# Designing a minibinder for a DUF835 domain-containing protein

The target is a DUF835 domain-containing protein from Thermococcus sp. CX2.

Target sequence: MRDILPYLGGKEALAITRRPEVFEKRGIPYLWITKVEGKNTIHPTSLAPLLQKLVDSADQNTVIIFDGLEYLILENGFESVFKFLTTLKDKLILIGATLIVMLDPAAIEEKHLKLLEREFKWLDTKNKG

Starting binder sequence: MRRRVFDADSETRRRLFRLLTGLEPPEEIVRVELPDREPVSEDAEYYRVTFTFTDDGGSPFPALVQAPLPRGELEEAERLLEAAQ

Structure prediction before any mutation:
């Protein structure tokens, strides 16, 4: 079978996660979203520093994984997290990087889940020229 | 925007996920969606692939995956997914 994306080999993942043990077992580097200070941690309200760090370090071989978005929403409010994520998504598109956002439908309000899904479906035609 | 949903077998869905992300899927993938072949934007160099996962209880659990799929390789992804053997 042919490789569909010939540049998939050599991808490097970084997880931004509430469950560091999941990614440690897989050998995936991570930042633990937590208020506890530590070497591989990120404070849940430090969204702007996180955005800058991710954009500065990402390239076309980078895979960014978000696990625990519901905790970020709890700590910052949905609007702030949504703006952060849409900005990150657009910048990663320009870079050619991969973004994975893991959602727990039981932990996120239905209205917010719908907005997230729309953003990632390469939105409808409202601004089509 | 229309998305095309595929019922490829489990191993094929996992293989596509690995090809796009370089990672093993964290859960069973129950759905793969591809965009239409002809996007409205002329500046699109890539497309998005969406994967839907399920947990041990069988409930759908979406992961929103934005992975680049070069414009010229969309047909091969379709063939991979349609080869449900």

All structures and binding effects here are computed, not measured.

## R48→M

The first variant replaces binder R48, which hydrogen-bonds to the backbone of target F120 and packs against that residue, close to the like-charged K89. Set against the starting design, its predicted binding is inferior, so the start remains the working design. No reliable pose emerges. Methionine removes the charge repulsion, but losing the hydrogen bond may cost more.

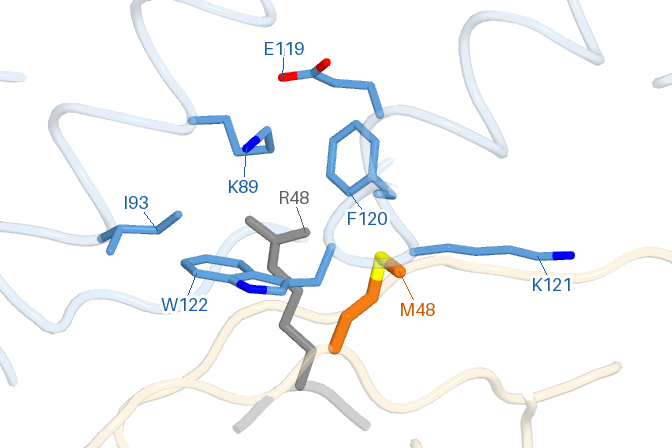
R48→M overlaid on the earlier pose near target K89 and F120, with the old side chain gray, the new orange and target residues blue. Dashes in these pictures mark polar contacts in a single prediction; the text counts only contacts that most of the models share.

## P68→D

Binder P68, on strand 3, rests against target G96. In the model, P68→D appears to compromise binding and is dropped. The pose is uncertain, but a carboxylate is probably a poor substitute for a nonpolar ring lying against glycine.

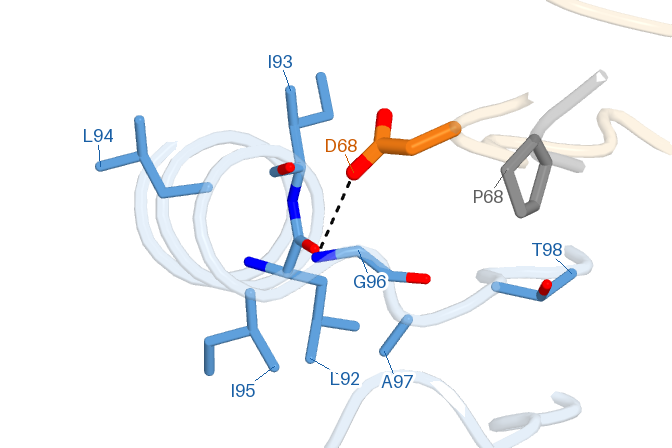
P68→D near target I93, G96 and T98.

## A63→Q and L64→I

Binder A63 grazes target V101 and M102. L64 pairs its backbone with target V101 and packs against L103, L116 and F120. Together, the replacements reduce predicted binding and are discarded. The binder cannot be placed reliably; either glutamine's bulk or isoleucine's branching near the backbone might disturb the fit.

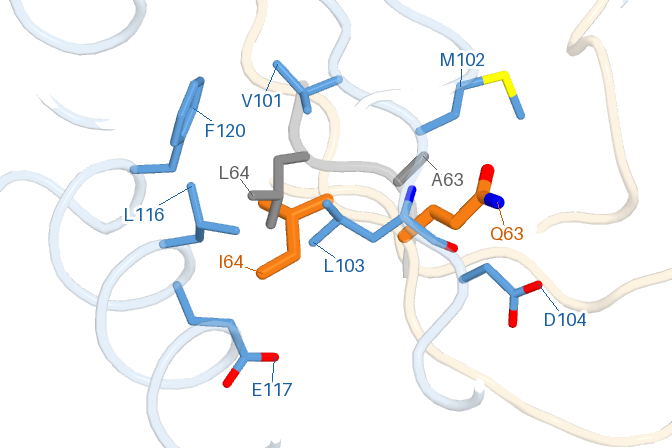
A63→Q and L64→I overlaid on the earlier pose near target V101, L103 and F120.

## L20→E and R48→I

Binder L20, in helix 1, brushes target K11 and T98, while R48 hydrogen-bonds to target F120. Carrying both replacements, the binder is expected to attach less firmly, so neither stays. Its placement is unresolved. Isoleucine, like methionine, cannot make arginine's side-chain hydrogen bond, though the glutamate may share the blame.

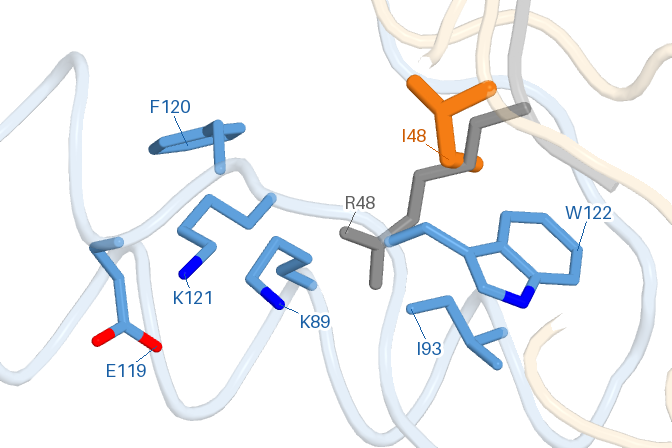
R48→I near target K89 and F120.

## L20→Q

Binder L20, with its light touch on target K11 and T98, now changes alone. All told, this variant is predicted to bind more weakly and is set aside. It has no dependable pose, and such faint contacts explain little. Perhaps leucine supports the binder's own fold in a way polar residues cannot.

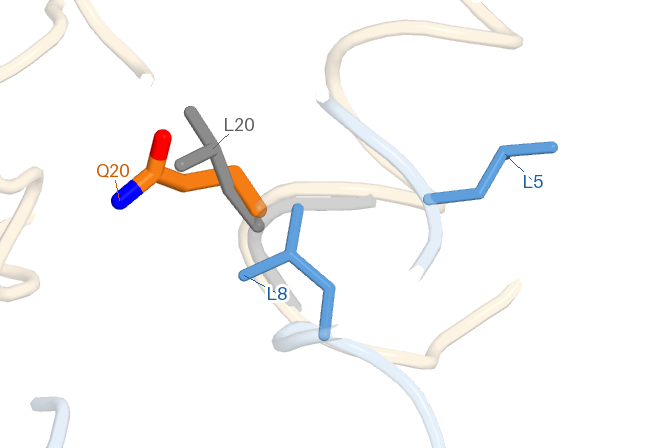
L20→Q near target L5 and L8.

## V65→I and Q66→T

Binder V65 packs against target I100. Q66 pairs its backbone with target L99, hydrogen-bonds to the K89 backbone, and lies against K89, I93 and F120. Compared with the working design, the variant's computed binding is inferior, and it is dropped. No clear pose results. Threonine may be too short to reach K89, but isoleucine's effect cannot be separated.

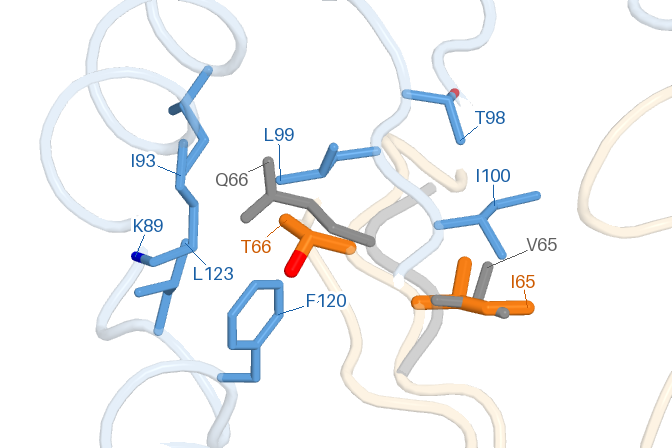
V65→I and Q66→T near target K89, I100 and F120.

## Q66→R

This variant changes only binder Q66, the residue hydrogen-bonded to the backbone of target K89. Q66→R appears to compromise predicted binding and is not kept. Although the pose is uncertain, arginine plausibly fits worse than glutamine and brings positive charge toward a lysine.

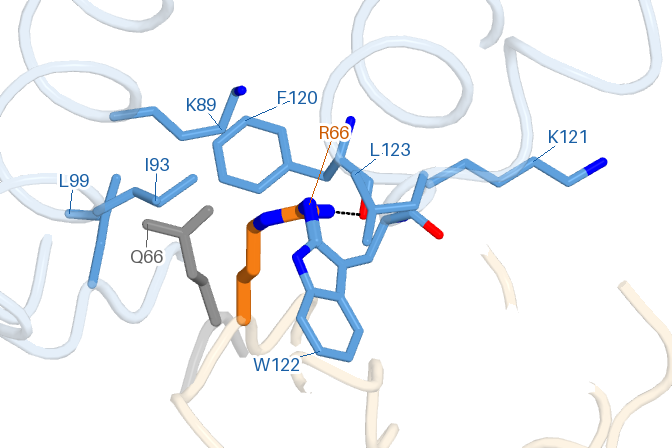
Q66→R near target K89, I93 and F120.

## P26→E and Q66→G

Binder P26, in a loop, skims target R26 and M102, while Q66 lies against target K89, I93 and F120. The pair sharply reduces predicted binding and is discarded. No trustworthy pose is found. Glycine has no side chain to pack and tends to destabilize strands, though losing the proline could also matter.

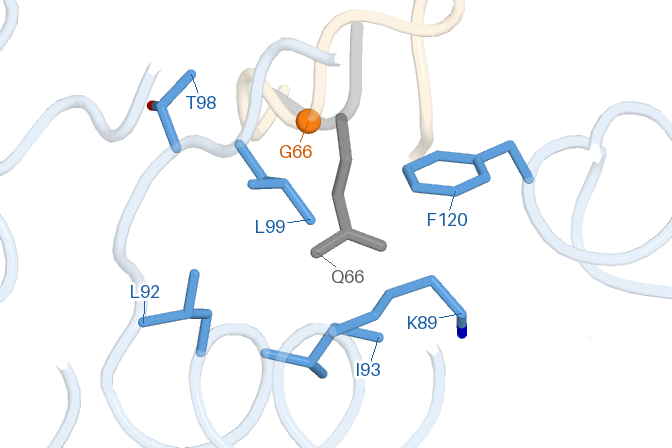
Q66→G overlaid on the earlier pose near target K89, I93 and F120.

## V65→T

Binder V65 sits against target I100. Carrying V65→T, the binder is expected to attach far less firmly, so valine stays. The variant has no convincing placement. Threonine resembles valine with a hydroxyl in place of one methyl, which suggests that this spot needs a fully nonpolar side chain.

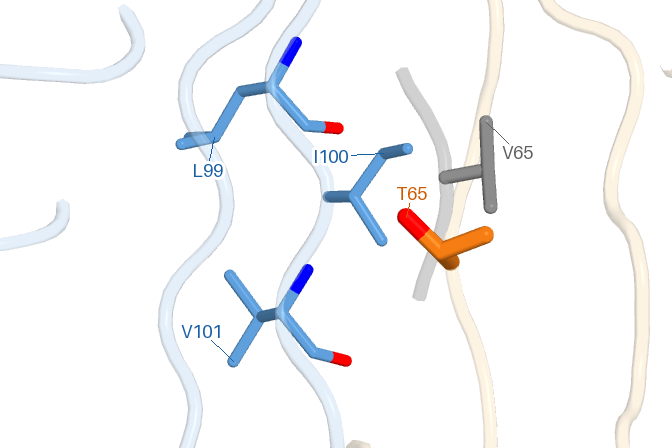
V65→T overlaid on the earlier pose near target I100.

## T50→K

Binder T50, on strand 2, has no steady contact with the target. All told, the T50→K variant is predicted to bind far more strongly and becomes the working design. K50 forms a salt bridge with target E117, the pose shifts, and binder A63 now packs against target M102. Lysine's length and charge probably let it reach a partner that threonine could not.

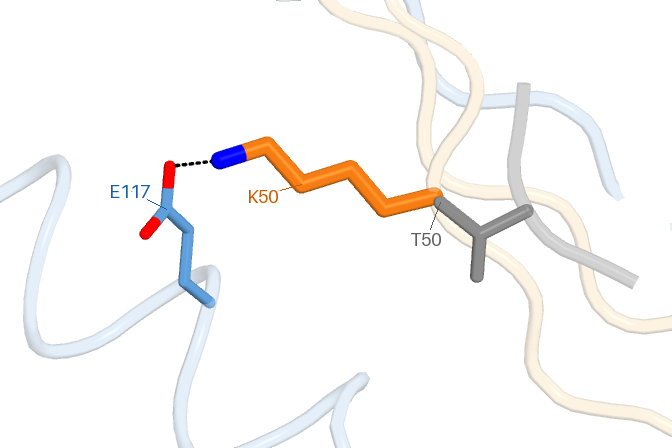
T50→K near target E117.

## R2→A and L64→A

Binder R2 touches target T125 near the like-charged K128, while L64 now packs against target L103, E117 and F120. Against the working design, predicted binding is far inferior, and both replacements are dropped.

A2 makes no lasting contact. A64 keeps its backbone pairing but packs against target W122 instead. Binder R48 gains contacts with target F120 and K121, yet the K50 salt bridge and Q66's hydrogen bond to target K89 disappear. Alanine probably underfills leucine's place, though R2→A may contribute.

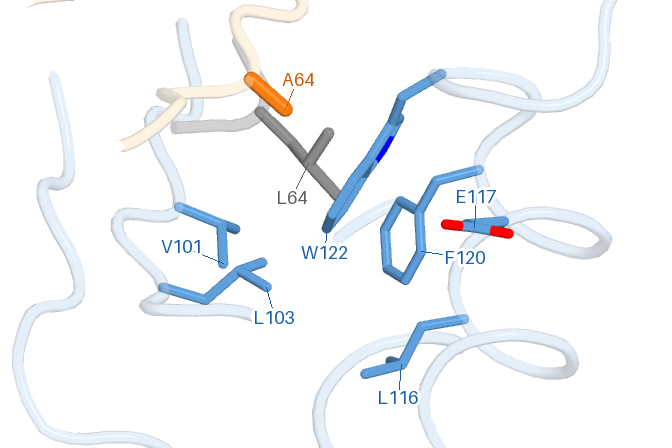
L64→A near target L103, F120 and W122.

## M1→S and E38→V

Binder M1 grazes target W122 and T125, and E38, on strand 1, has no steady target contact. In the model, the pair appears to boost binding, and both join the working design. The pose shifts, but S1 only brushes target K121 and W122, and V38 stays out of contact. These contacts do not explain the gain.

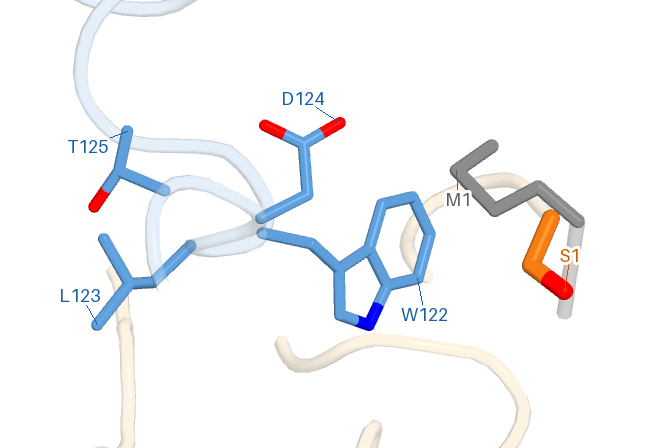
M1→S near target W122 and T125.

## D43→G and L64→T

Binder D43, in a loop, touches target K126, and L64 packs against target L103, L116, E117 and F120. The replacements greatly reduce predicted binding and are discarded.

G43 loses contact, while T64 keeps its backbone pairing but packs only against F120. In the shifted pose, binder L20 and Y46 lose hydrogen bonds and K50 leaves target E117, despite new packing by binder R3 and D36. Threonine may be too small and polar here, although it is not tested alone.

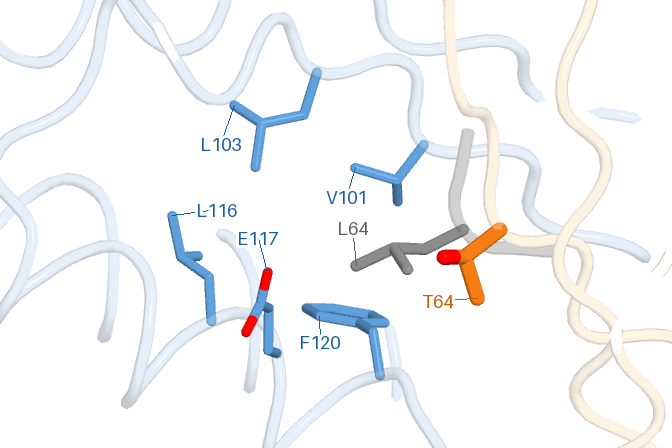
L64→T near target L103, L116 and F120.

## A63→P and P68→L

Binder A63 packs against target M102, and P68 against target A97 and T98. Carrying both replacements, the binder is expected to attach much less firmly, so neither is kept. The pose cannot be resolved. Proline at 63 could distort the pairing strand, and leucine could crowd position 68.

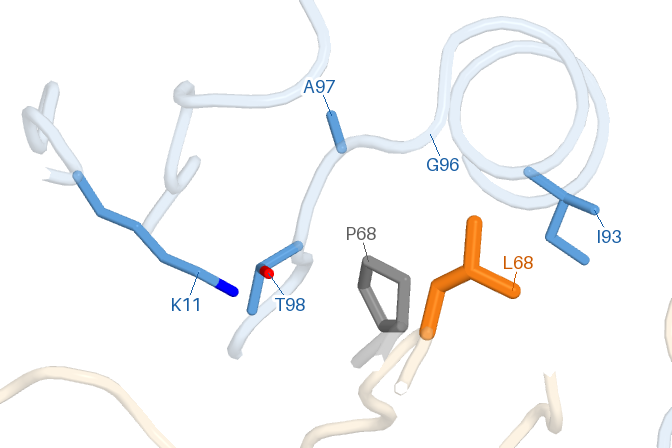
P68→L overlaid on the earlier pose near target A97 and T98.

## R37→Y and L64→T

Binder R37, on strand 1, has no steady target contact, while L64 lies against target L103, L116, E117 and F120. All told, the variant is predicted to bind far more weakly and is dropped.

Y37 makes no contact, and T64 keeps its backbone pairing but trades leucine's packing partners for target W122. As the pose shifts, binder P26 gains a hydrogen bond, but L20, R48 and K50 lose contacts. Two large losses sharing L64→T point toward the threonine.

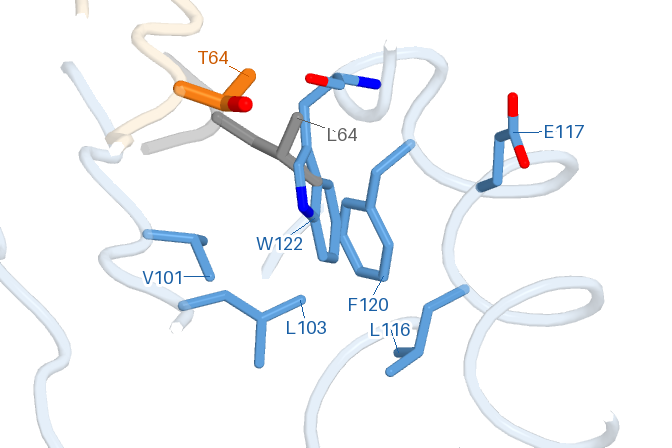
L64→T near target L103, F120 and W122.

## S1→G and Q66→Y

Binder S1 brushes target K121 and W122, while Q66 hydrogen-bonds to target K89 and packs against K89, I93 and F120. Beside the working design, the variant's computed binding is inferior, and it is set aside.

G1 makes no steady contact. Y66 keeps the backbone pairing and some packing but loses I93 and the K89 hydrogen bond. The pose shifts, bringing binder F61 onto target D104 and costing L20 and L23 contacts. The ring probably cannot stand in for glutamine's amide, though S1→G may contribute.

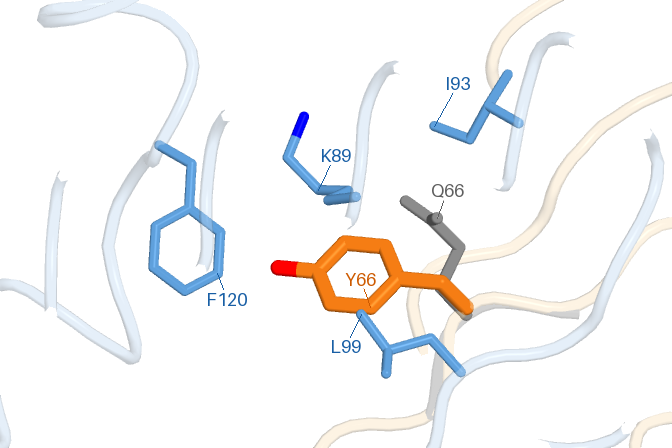
Q66→Y near target K89, I93 and F120.

## P35→L and S59→R

Binder P35, on strand 1, rests on target W122, and S59, on strand 3, has no steady target contact. The pair appears to boost predicted binding, and both enter the working design.

L35 packs against target K121, R59 forms a salt bridge with target D104, and binder E33 gains one with K121. Charge pairing likely helps, but neither replacement can take sole credit.

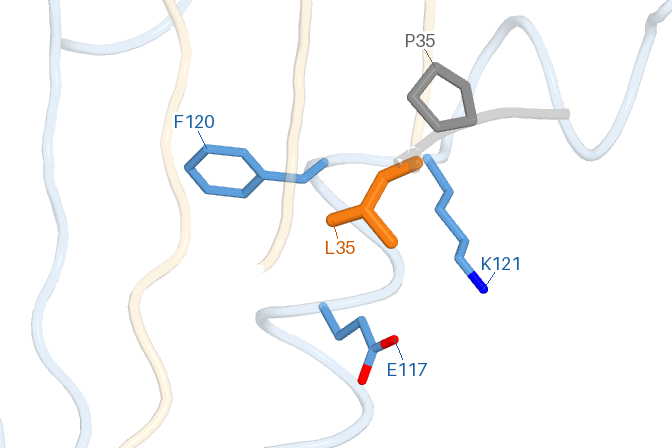
P35→L near target E117, F120 and K121, with the old binder overlaid on the new pose.

## R13→A and L81→I

Binder R13, in helix 1, and L81, in helix 2, have no steady target contacts. Replacing them reduces predicted binding, and the working design stands. Neither new residue reaches the target, so contacts offer no explanation; the binder's own fold may be affected.

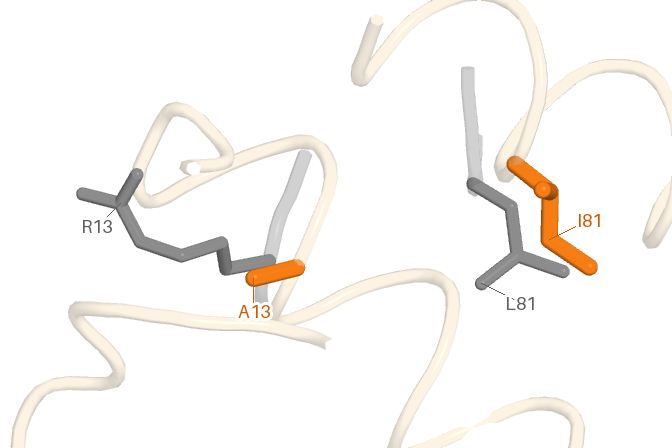
R13→A and L81→I, with no target residue close enough to draw.

## What the predictions favor

The best design carries M1→S, P35→L, E38→V, T50→K and S59→R. It has a confidently modelled interface and is predicted to bind far better than the start.

Final binder sequence: SRRRVFDADSETRRRLFRLLTGLEPPEEIVRVELLDRVPVSEDAEYYRVKFTFTDDGGRPFPALVQAPLPRGELEEAERLLEAAQ

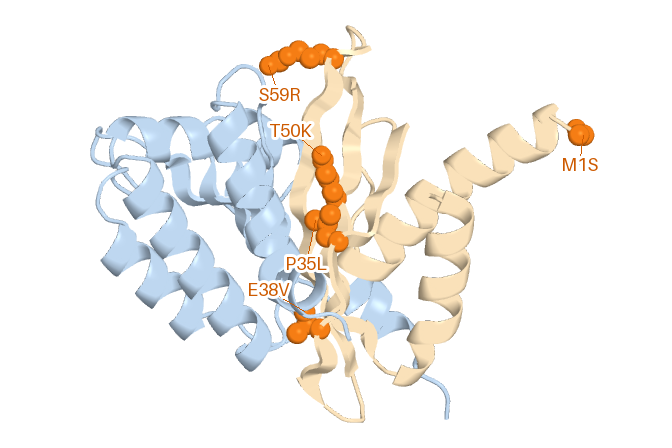
The final complex, with the target pale blue, the binder pale orange and side chains that differ from the start as orange spheres.

The predictions favor a binder strand whose positions 62, 64 and 66 pair through the backbone with target L103, V101 and L99. Along it, they favor leucine at 64 against target L103, L116 and F120, nonpolar valine at 65 against I100, and glutamine at 66 to reach the K89 backbone. Binder R48, against target F120, is best retained, as are L20 and P68.

Around this core, they favor complementary charges: most clearly binder K50 opposite target E117, and, less certainly, R59 opposite D104 and E33 opposite K121. They disfavor polar replacements at 20 and 65, aspartate at 68, and nonpolar replacements at 48. Shrinking L64 or replacing Q66 also looks unfavorable, although most of that evidence comes from paired replacements.